# Side-chain substitutions at a nanobody interface

The target is the ATP synthase F1 complex delta/epsilon subunit N-terminal domain-containing protein from the PVC group.

Target sequence: MRRCTRSWRKARDPAANKERGRRSRLKVTILNPKHVLYEGEARSVFLPGDLAEFELMDHHTPIVSLLRPGNVVVDWKTSIKIKRGMVKFSNNECMVLVEE

Starting nanobody, numbered sequentially along the chain: QVQLVETGGGLVQAGGSLRLSCVASGGPISRFLVGWFRQAPGKERDFVAGITASLGRTYYQDSVKGRFTISRDNAKNTVYLQMNSLKPEDTAVYYCKAYLSYYEEDDDYSVVWGRGTLVTVSS

Modelled complex:
């Protein structure tokens, strides 16, 4: 539990207002043909893009990309080793289709 | 197979500094995303800081941003965590973890943990 909206800060704390009124996370769904491998929110997702490793975070521009063999890493904690896949990101939603 | 060994932990007074080292062997550290994690007693391992493979971009948990600096020395095959302005809340076992960024010829060791180094910050 966080008391980020303490009464004294309610009036004019721009940082507190920004944090209270905004989520800095994106929705992440990672699927293979049979199963949901990950579903949840994350602050970052690292992906093995066909040209280079790249990161998706809050406010990233829309993108569709193929993925080469590597690791999809969610919030630096969860990793999924993949042979190939694709990612679509738009509206702070990240969908990753993979073959393991 | 890549192996990781952490060093540099110890006892330090609040406000002090420590530098942790994560030394890799068996492969070039520059091919990995490398993260520092910590685990306080009774808690789960939490992310602290990370550095990306080739480009070396750095990432920090909010509670350590501005106080901790992650860096990499490819010639020494080592990732460092410089910890400044230490607080009792930073007391934990610190682990480094490596993820192979792109898979090529290697399989079965896409994720590697070190054994950890204890950091105790006294008030």

None of these binders has been made or assayed; all structures and outcomes are computed predictions.

## 1. K97V, Y99R and D107N

With K97V, Y99R and D107N in CDR3, predicted binding is far weaker than for the starting design, which remains the incumbent.

Originally, binder Y99 rests against target V73, W76 and S79 and hydrogen-bonds to the backbone of W76 and K77. Binder K97 also bonds to that K77 backbone, which valine's side chain cannot do, while D107 only grazes target K81. The variant has no reliable placement, and blame cannot be divided among its substitutions.

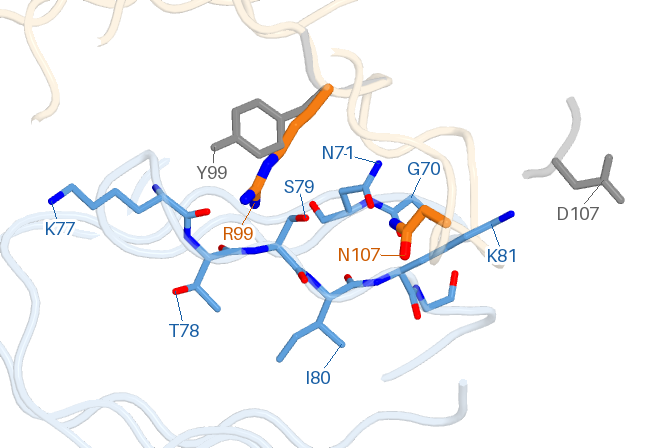
Y99R and D107N overlaid on the incumbent's pose near target K77, S79 and K81, with old side chains gray, new ones orange and target residues blue. These views use one predicted model apiece and draw its polar contacts as dashes; some don't hold up in repeat predictions, and the text doesn't count them.

## 2. Y99L, Y103F and S110T

The model says Y99L, Y103F and S110T greatly weaken the interface.

Leucine removes the ring and hydroxyl of binder Y99. Further along CDR3, Y103 originally lies against target P69, G70 and K81, and binder S110 touches K81 too. Their replacements are conservative, but without a dependable complex we cannot tell whether they are tolerated.

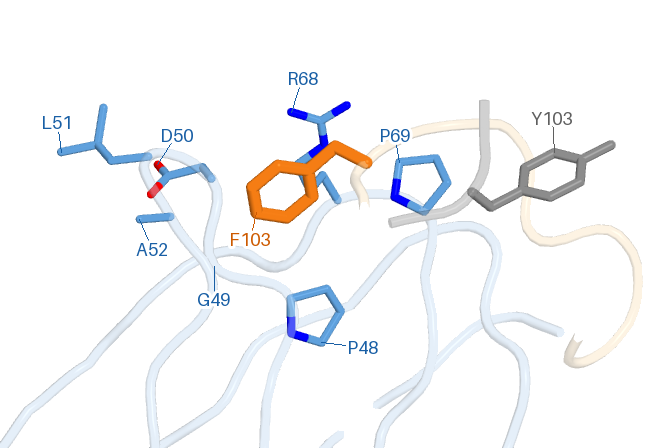
Y103F overlaid on the incumbent's pose near target R68 and P69.

## 3. Y59L

Under Y59L, interaction with the target is expected to be strongly disfavoured.

This CDR2 tyrosine contacts target F46, E55 and W76 and hydrogen-bonds to E55. Leucine is hydrophobic but offers no such bond, and no convincing binding mode emerges. The site may need a polar group.

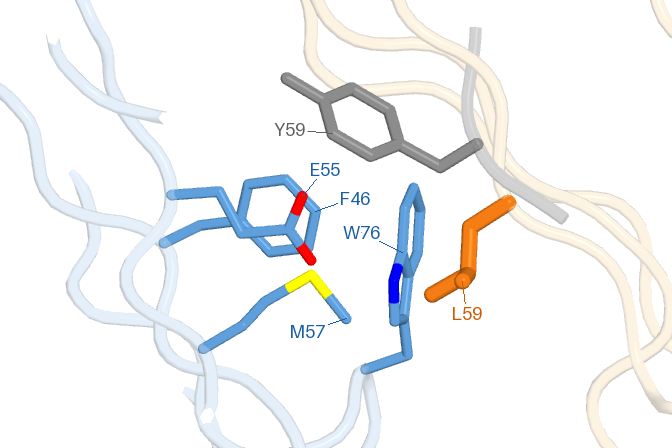
Y59L beside target F46, E55 and W76.

## 4. G50M

With G50M, the binder's predicted affinity falls sharply.

G50 in CDR2 lightly touches target W76. The variant cannot be placed with confidence, plausibly because methionine takes space that glycine leaves for the tryptophan.

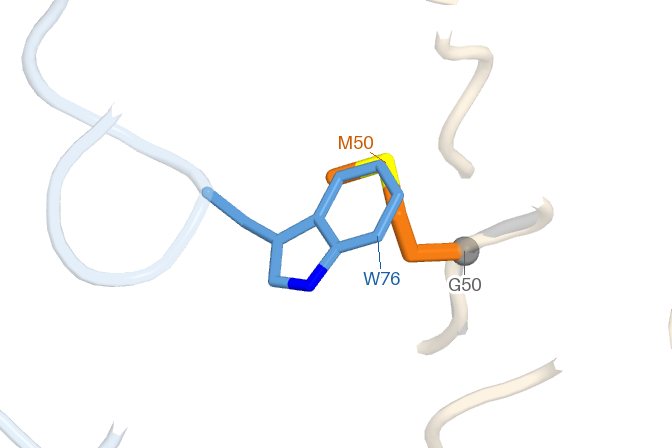
G50M overlaid on the incumbent's pose beside target W76.

## 5. G50L

G50L greatly weakens modelled binding.

A branched side chain now replaces the glycine near target W76, and again no credible complex forms. Two differently shaped hydrophobic residues giving the same result suggests a lack of room.

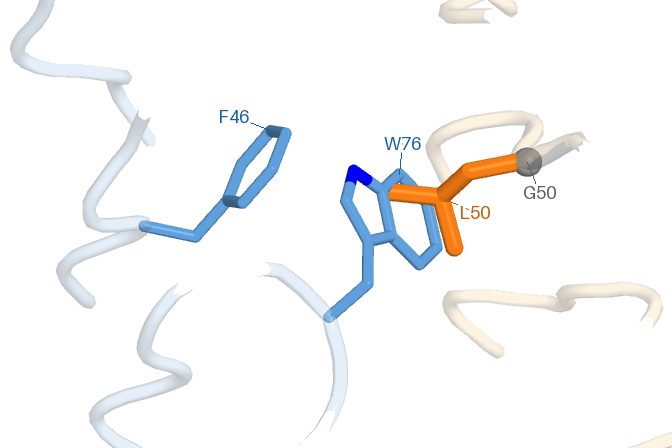
G50L overlaid on the incumbent's pose near target F46 and W76.

## 6. Y99R

With Y99R alone in place, predicted binding is far weaker than for the incumbent.

One substitution from the first variant thus suffices to leave the complex undefined. A flexible, charged arginine probably cannot replace a flat ring against the target's hydrophobic V73 and W76.

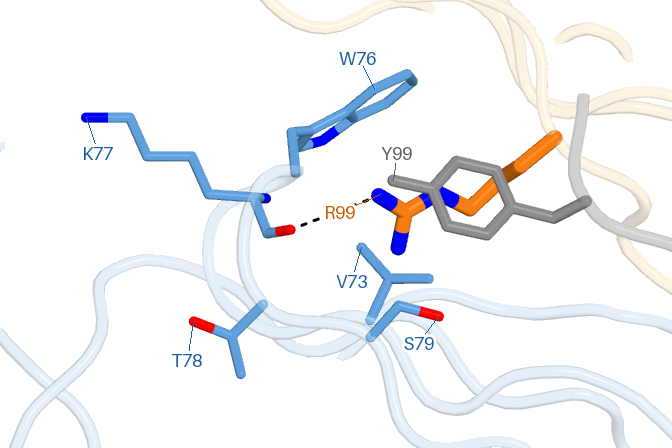
Y99R near target V73, W76, K77 and S79.

## 7. L33I, Y99V and Y103K

According to the model, L33I, Y99V and Y103K severely weaken the interface.

L33 in CDR1 originally nestles against target F46 and W76. Isoleucine moves its branch point, while CDR3 loses two contacting rings. No trustworthy arrangement remains to separate these effects.

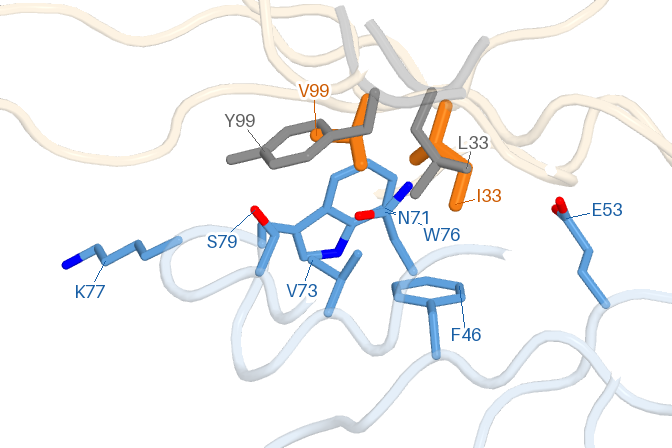
Y99V and L33I near target F46, V73 and W76.

## 8. Y99L

Under Y99L, the interaction is predicted to be disfavoured.

Leucine settles against target N71, giving up tyrosine's packing with V73, W76 and S79 and its bonds to the target backbone. Binder S101 gains contact with target E53, apparently too little to compensate. Leucine does less harm than arginine, suggesting that hydrophobicity supplies part of what this site needs.

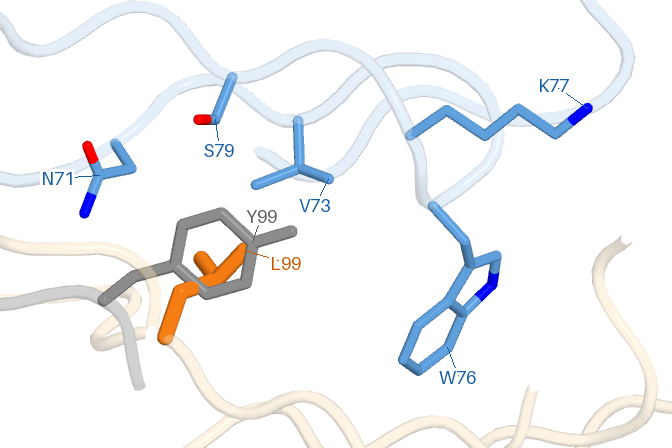
Y99L among target N71, V73 and W76.

## 9. L33V, G50V and Y102T

With L33V, G50V and Y102T, computed affinity drops steeply.

Y102 in CDR3 originally fits against target P48, A52 and R68 and bonds to the backbone of G49, A52 and E53. Threonine is probably too short for this. However, the variant also shortens binder L33 and fills the sensitive position 50, so any of the three could explain why it finds no settled placement.

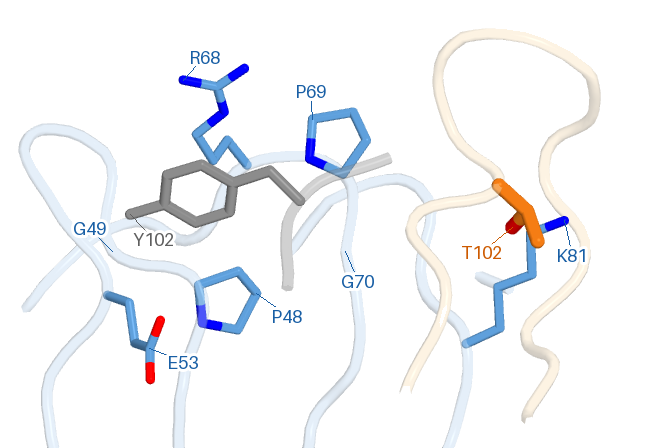
Y102T overlaid on the incumbent's pose near target P48, G49, E53 and R68.

## 10. Y59D

Y59D strengthens predicted binding, and this variant becomes the incumbent.

Aspartate gives up tyrosine's contacts with target F46 and E55, but forms a salt bridge with target R43 and both touches and hydrogen-bonds to W76. The binder shifts: its R57 pairs with target E55, its F47 meets target K77, and its T52 meets target W76. In exchange, binder F37 leaves target W76, and binder K97 and Y99 lose their bonds to the target K77 backbone.

Set beside Y59L, this suggests that polar bonding matters more here than bulk.

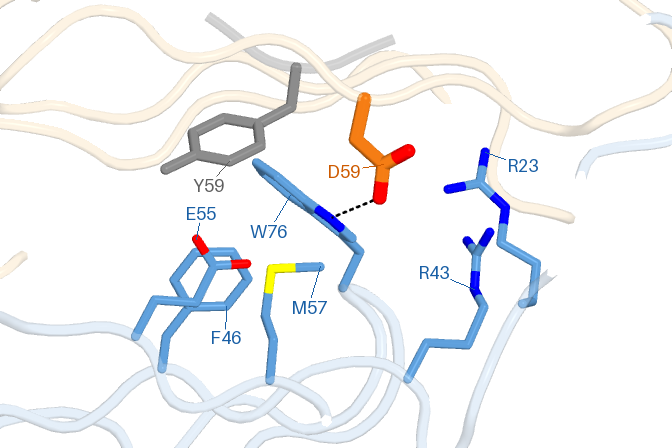
Y59D near target R43, E55 and W76.

## 11. S101D, Y102D and S110P

With S101D, Y102D and S110P in place, modelled binding is weaker than for the new incumbent.

Binder D101 puts a negative charge near target E53, where serine made only light contact, and D102 loses tyrosine's packing against target R68. In the shifted complex, binder S110 bonds to target N71 through both backbone and side chain; proline, lacking an amide hydrogen and a hydroxyl, merely brushes it. Each change could contribute.

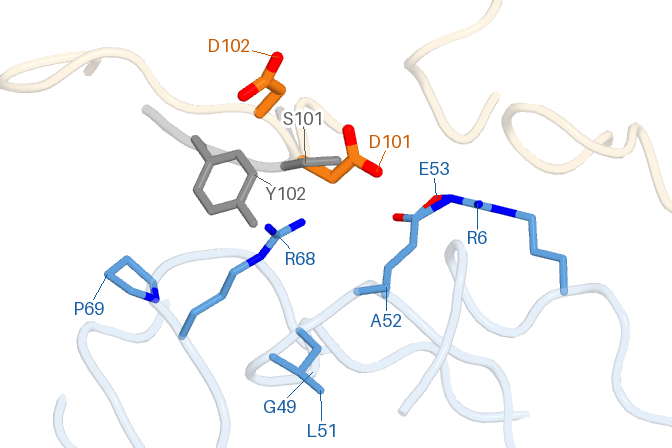
Y102D and S101D near target E53 and R68.

## 12. S101Q

The model says S101Q leaves the interface about as strong as before.

The longer, neutral glutamine lies against target E53, which serine only skims. This added contact brings no clear benefit, so the incumbent stands.

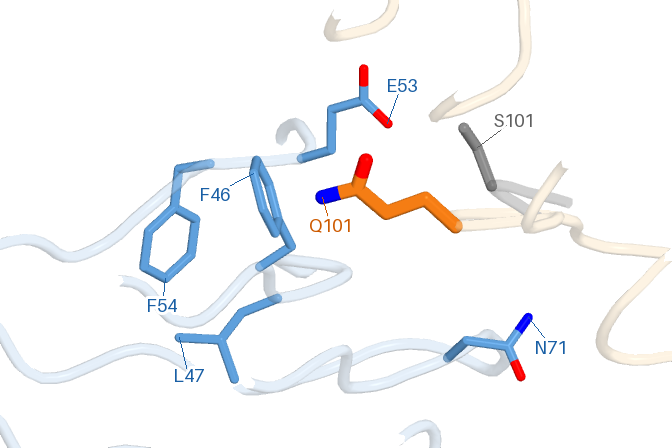
S101Q beside target E53 and N71.

## 13. L55R, S101Q and Y103V

Under L55R, S101Q and Y103V, interaction is predicted to be favoured, and all three join Y59D in the incumbent.

Binder Y103 has had no stable contact since the shift, whereas V103 sits against target G70 and forms a backbone-to-backbone hydrogen bond with P69. Binder Q101 touches target E53 and makes a similar bond with N71. Position 55 in CDR2 has no lasting target contact as either residue.

Binder Y99 regains packing with target W76 and its bond to the K77 backbone, and binder Y102 bonds to the target A52 backbone, although D59 loses its bridge to target R43. Valine's preference for extended backbones may help seat CDR3. Since S101Q alone changes little, the gain appears to need at least one of its companions.

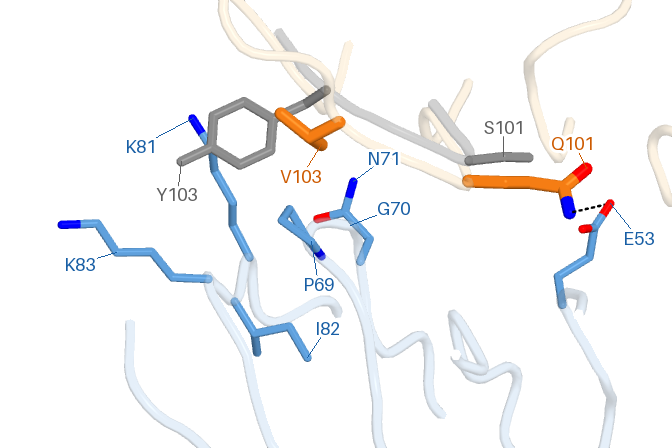
S101Q and Y103V along target E53, P69, G70 and N71.

## 14. I51L

With I51L, the binder's predicted affinity falls.

Either residue at this CDR2 position scarcely reaches target W76, so direct contacts do not explain the result. The effect may be indirect: binder Y99 loses its bond to the target K77 backbone, even as binder R57 gains contact with target M57.

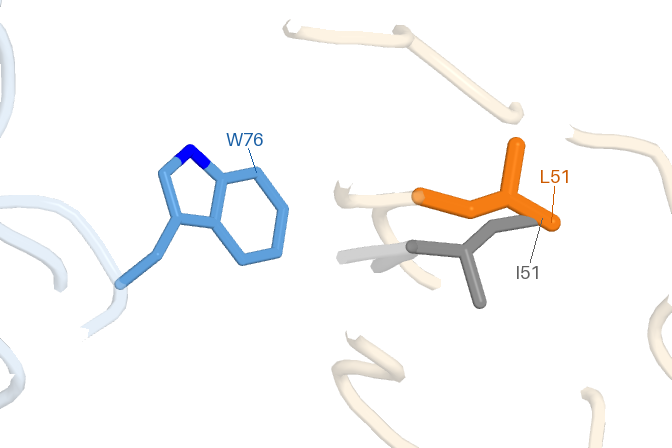
I51L near target W76.

## 15. L33T, L100T and S110G

L33T, L100T and S110G greatly weaken computed binding.

Binder L33 covers target F46 and V73 in the incumbent; the smaller, more polar threonine contacts W76 instead. Binder T100 keeps leucine's backbone bond to target N71, but G110 loses serine's bonds to N71 and its contact with target K81.

Binder Y99 also loses its packing with target W76 and its bonds to the target backbone. New contacts from binder K97 to target S79, and from binder Q101 to target F46 and P48, apparently cannot offset these combined losses.

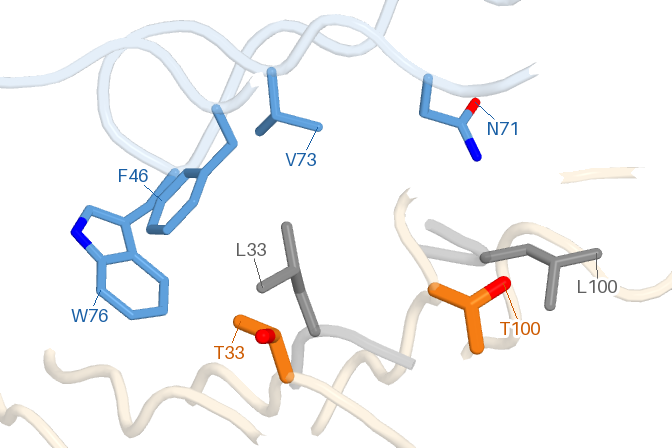
L33T and L100T near target F46, N71, V73 and W76.

## 16. S110A

With S110A in place, predicted binding is weaker than for the incumbent.

Removing the hydroxyl costs the side-chain bond to target N71, and the backbone bond and contact with target K81 go too. Binder Y102 also lets go of target A52. The serine therefore seems to help position the wider CDR3 loop.

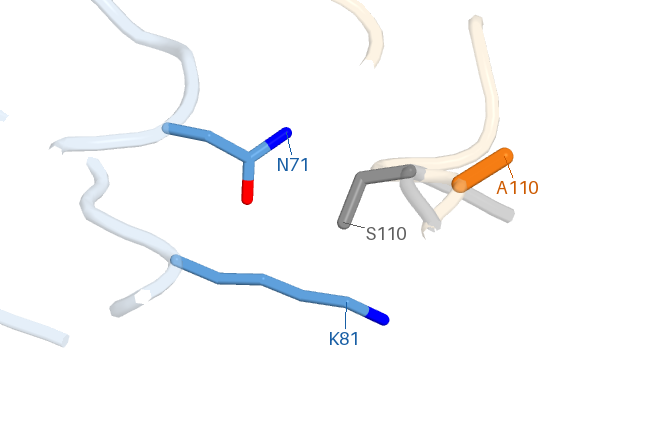
S110A beside target N71 and K81.

## 17. G50P, S54N and Q101Y

In the model, G50P, S54N and Q101Y greatly weaken the interface.

Binder Y101 preserves glutamine's contacts with target E53 and N71, and N54 in CDR2, like serine, hardly meets target E53. Binder P50 presses against target W76, while D59 loses its hydrogen bond to that residue. Binder R57 and Y99 gain contacts with target M57 and K77, respectively. Earlier results at position 50 make proline the likeliest cause, though it is not isolated.

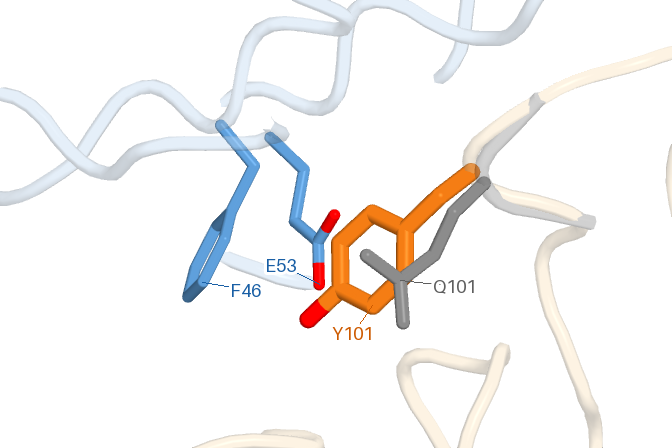
Q101Y near target F46 and E53.

## 18. D59Y, Q101S and E104Y

Under D59Y, Q101S and E104Y, interaction is expected to be disfavoured, so the incumbent stays.

Binder Y59 recovers its original contacts with target F46 and E55 but lacks aspartate's bond to W76. Binder S101 loses the backbone bond to target N71 and only skims E53, while position 104 in CDR3 engages the target in neither form. Binder F37 and Y99 also lose contacts with target K77. The two reversions plausibly account for the decline, but their shares are unknown.

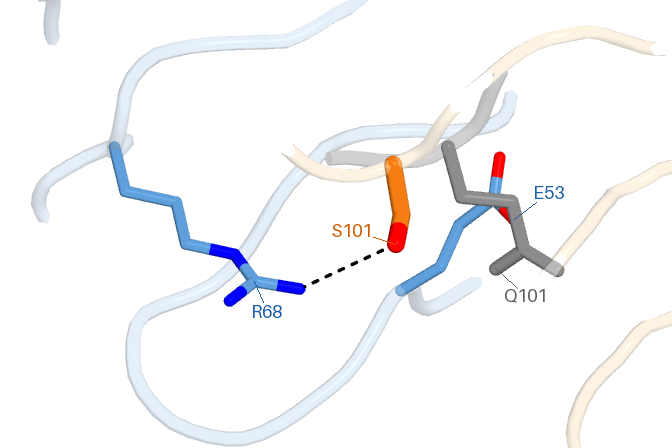
Q101S near target E53 and R68.

## What the target wants from a binder

The best design is variant 13, carrying L55R, Y59D, S101Q and Y103V. It is predicted to bind far better than the start, with a confidently modelled interface.

Final sequence: QVQLVETGGGLVQAGGSLRLSCVASGGPISRFLVGWFRQAPGKERDFVAGITASRGRTDYQDSVKGRFTISRDNAKNTVYLQMNSLKPEDTAVYYCKAYLQYVEEDDDYSVVWGRGTLVTVSS

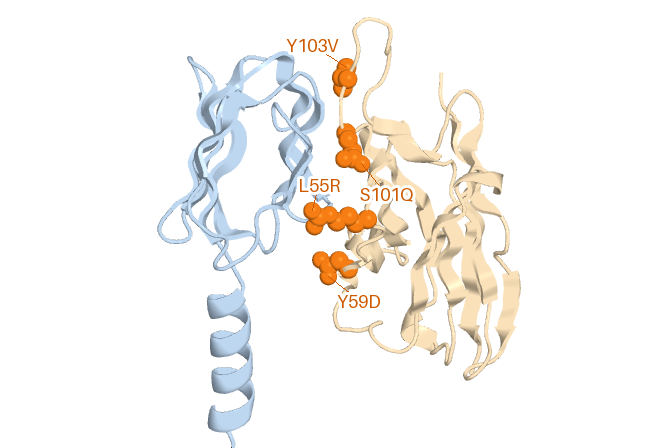
The final complex, with the target pale blue, the binder pale orange and side chains changed from the start as orange spheres.

The predictions favor a binder that surrounds the target's F46, V73 and W76 without crowding them. Binder L33, F47 and T52 supply packing, and Y99 combines a ring with hydrogen bonds to the target backbone. Position 50 does best as glycine and position 59 as aspartate, which bonds to target W76 while binder R57 pairs with target E55.

Along the target's P69 to N71 stretch, they favor backbone hydrogen bonds from binder L100, Q101 and V103, supported by the hydroxyl of S110. Binder Y102 reaches the target backbone at G49, A52 and E53, although it is never varied alone. The benefit of R55, Q101 and V103 appears only as a set.

The predictions argue against adding a side chain at binder position 50, putting leucine at 51 or 59, replacing Y99 or removing the S110 hydroxyl. More tentatively, they also discourage a negative charge beside target E53.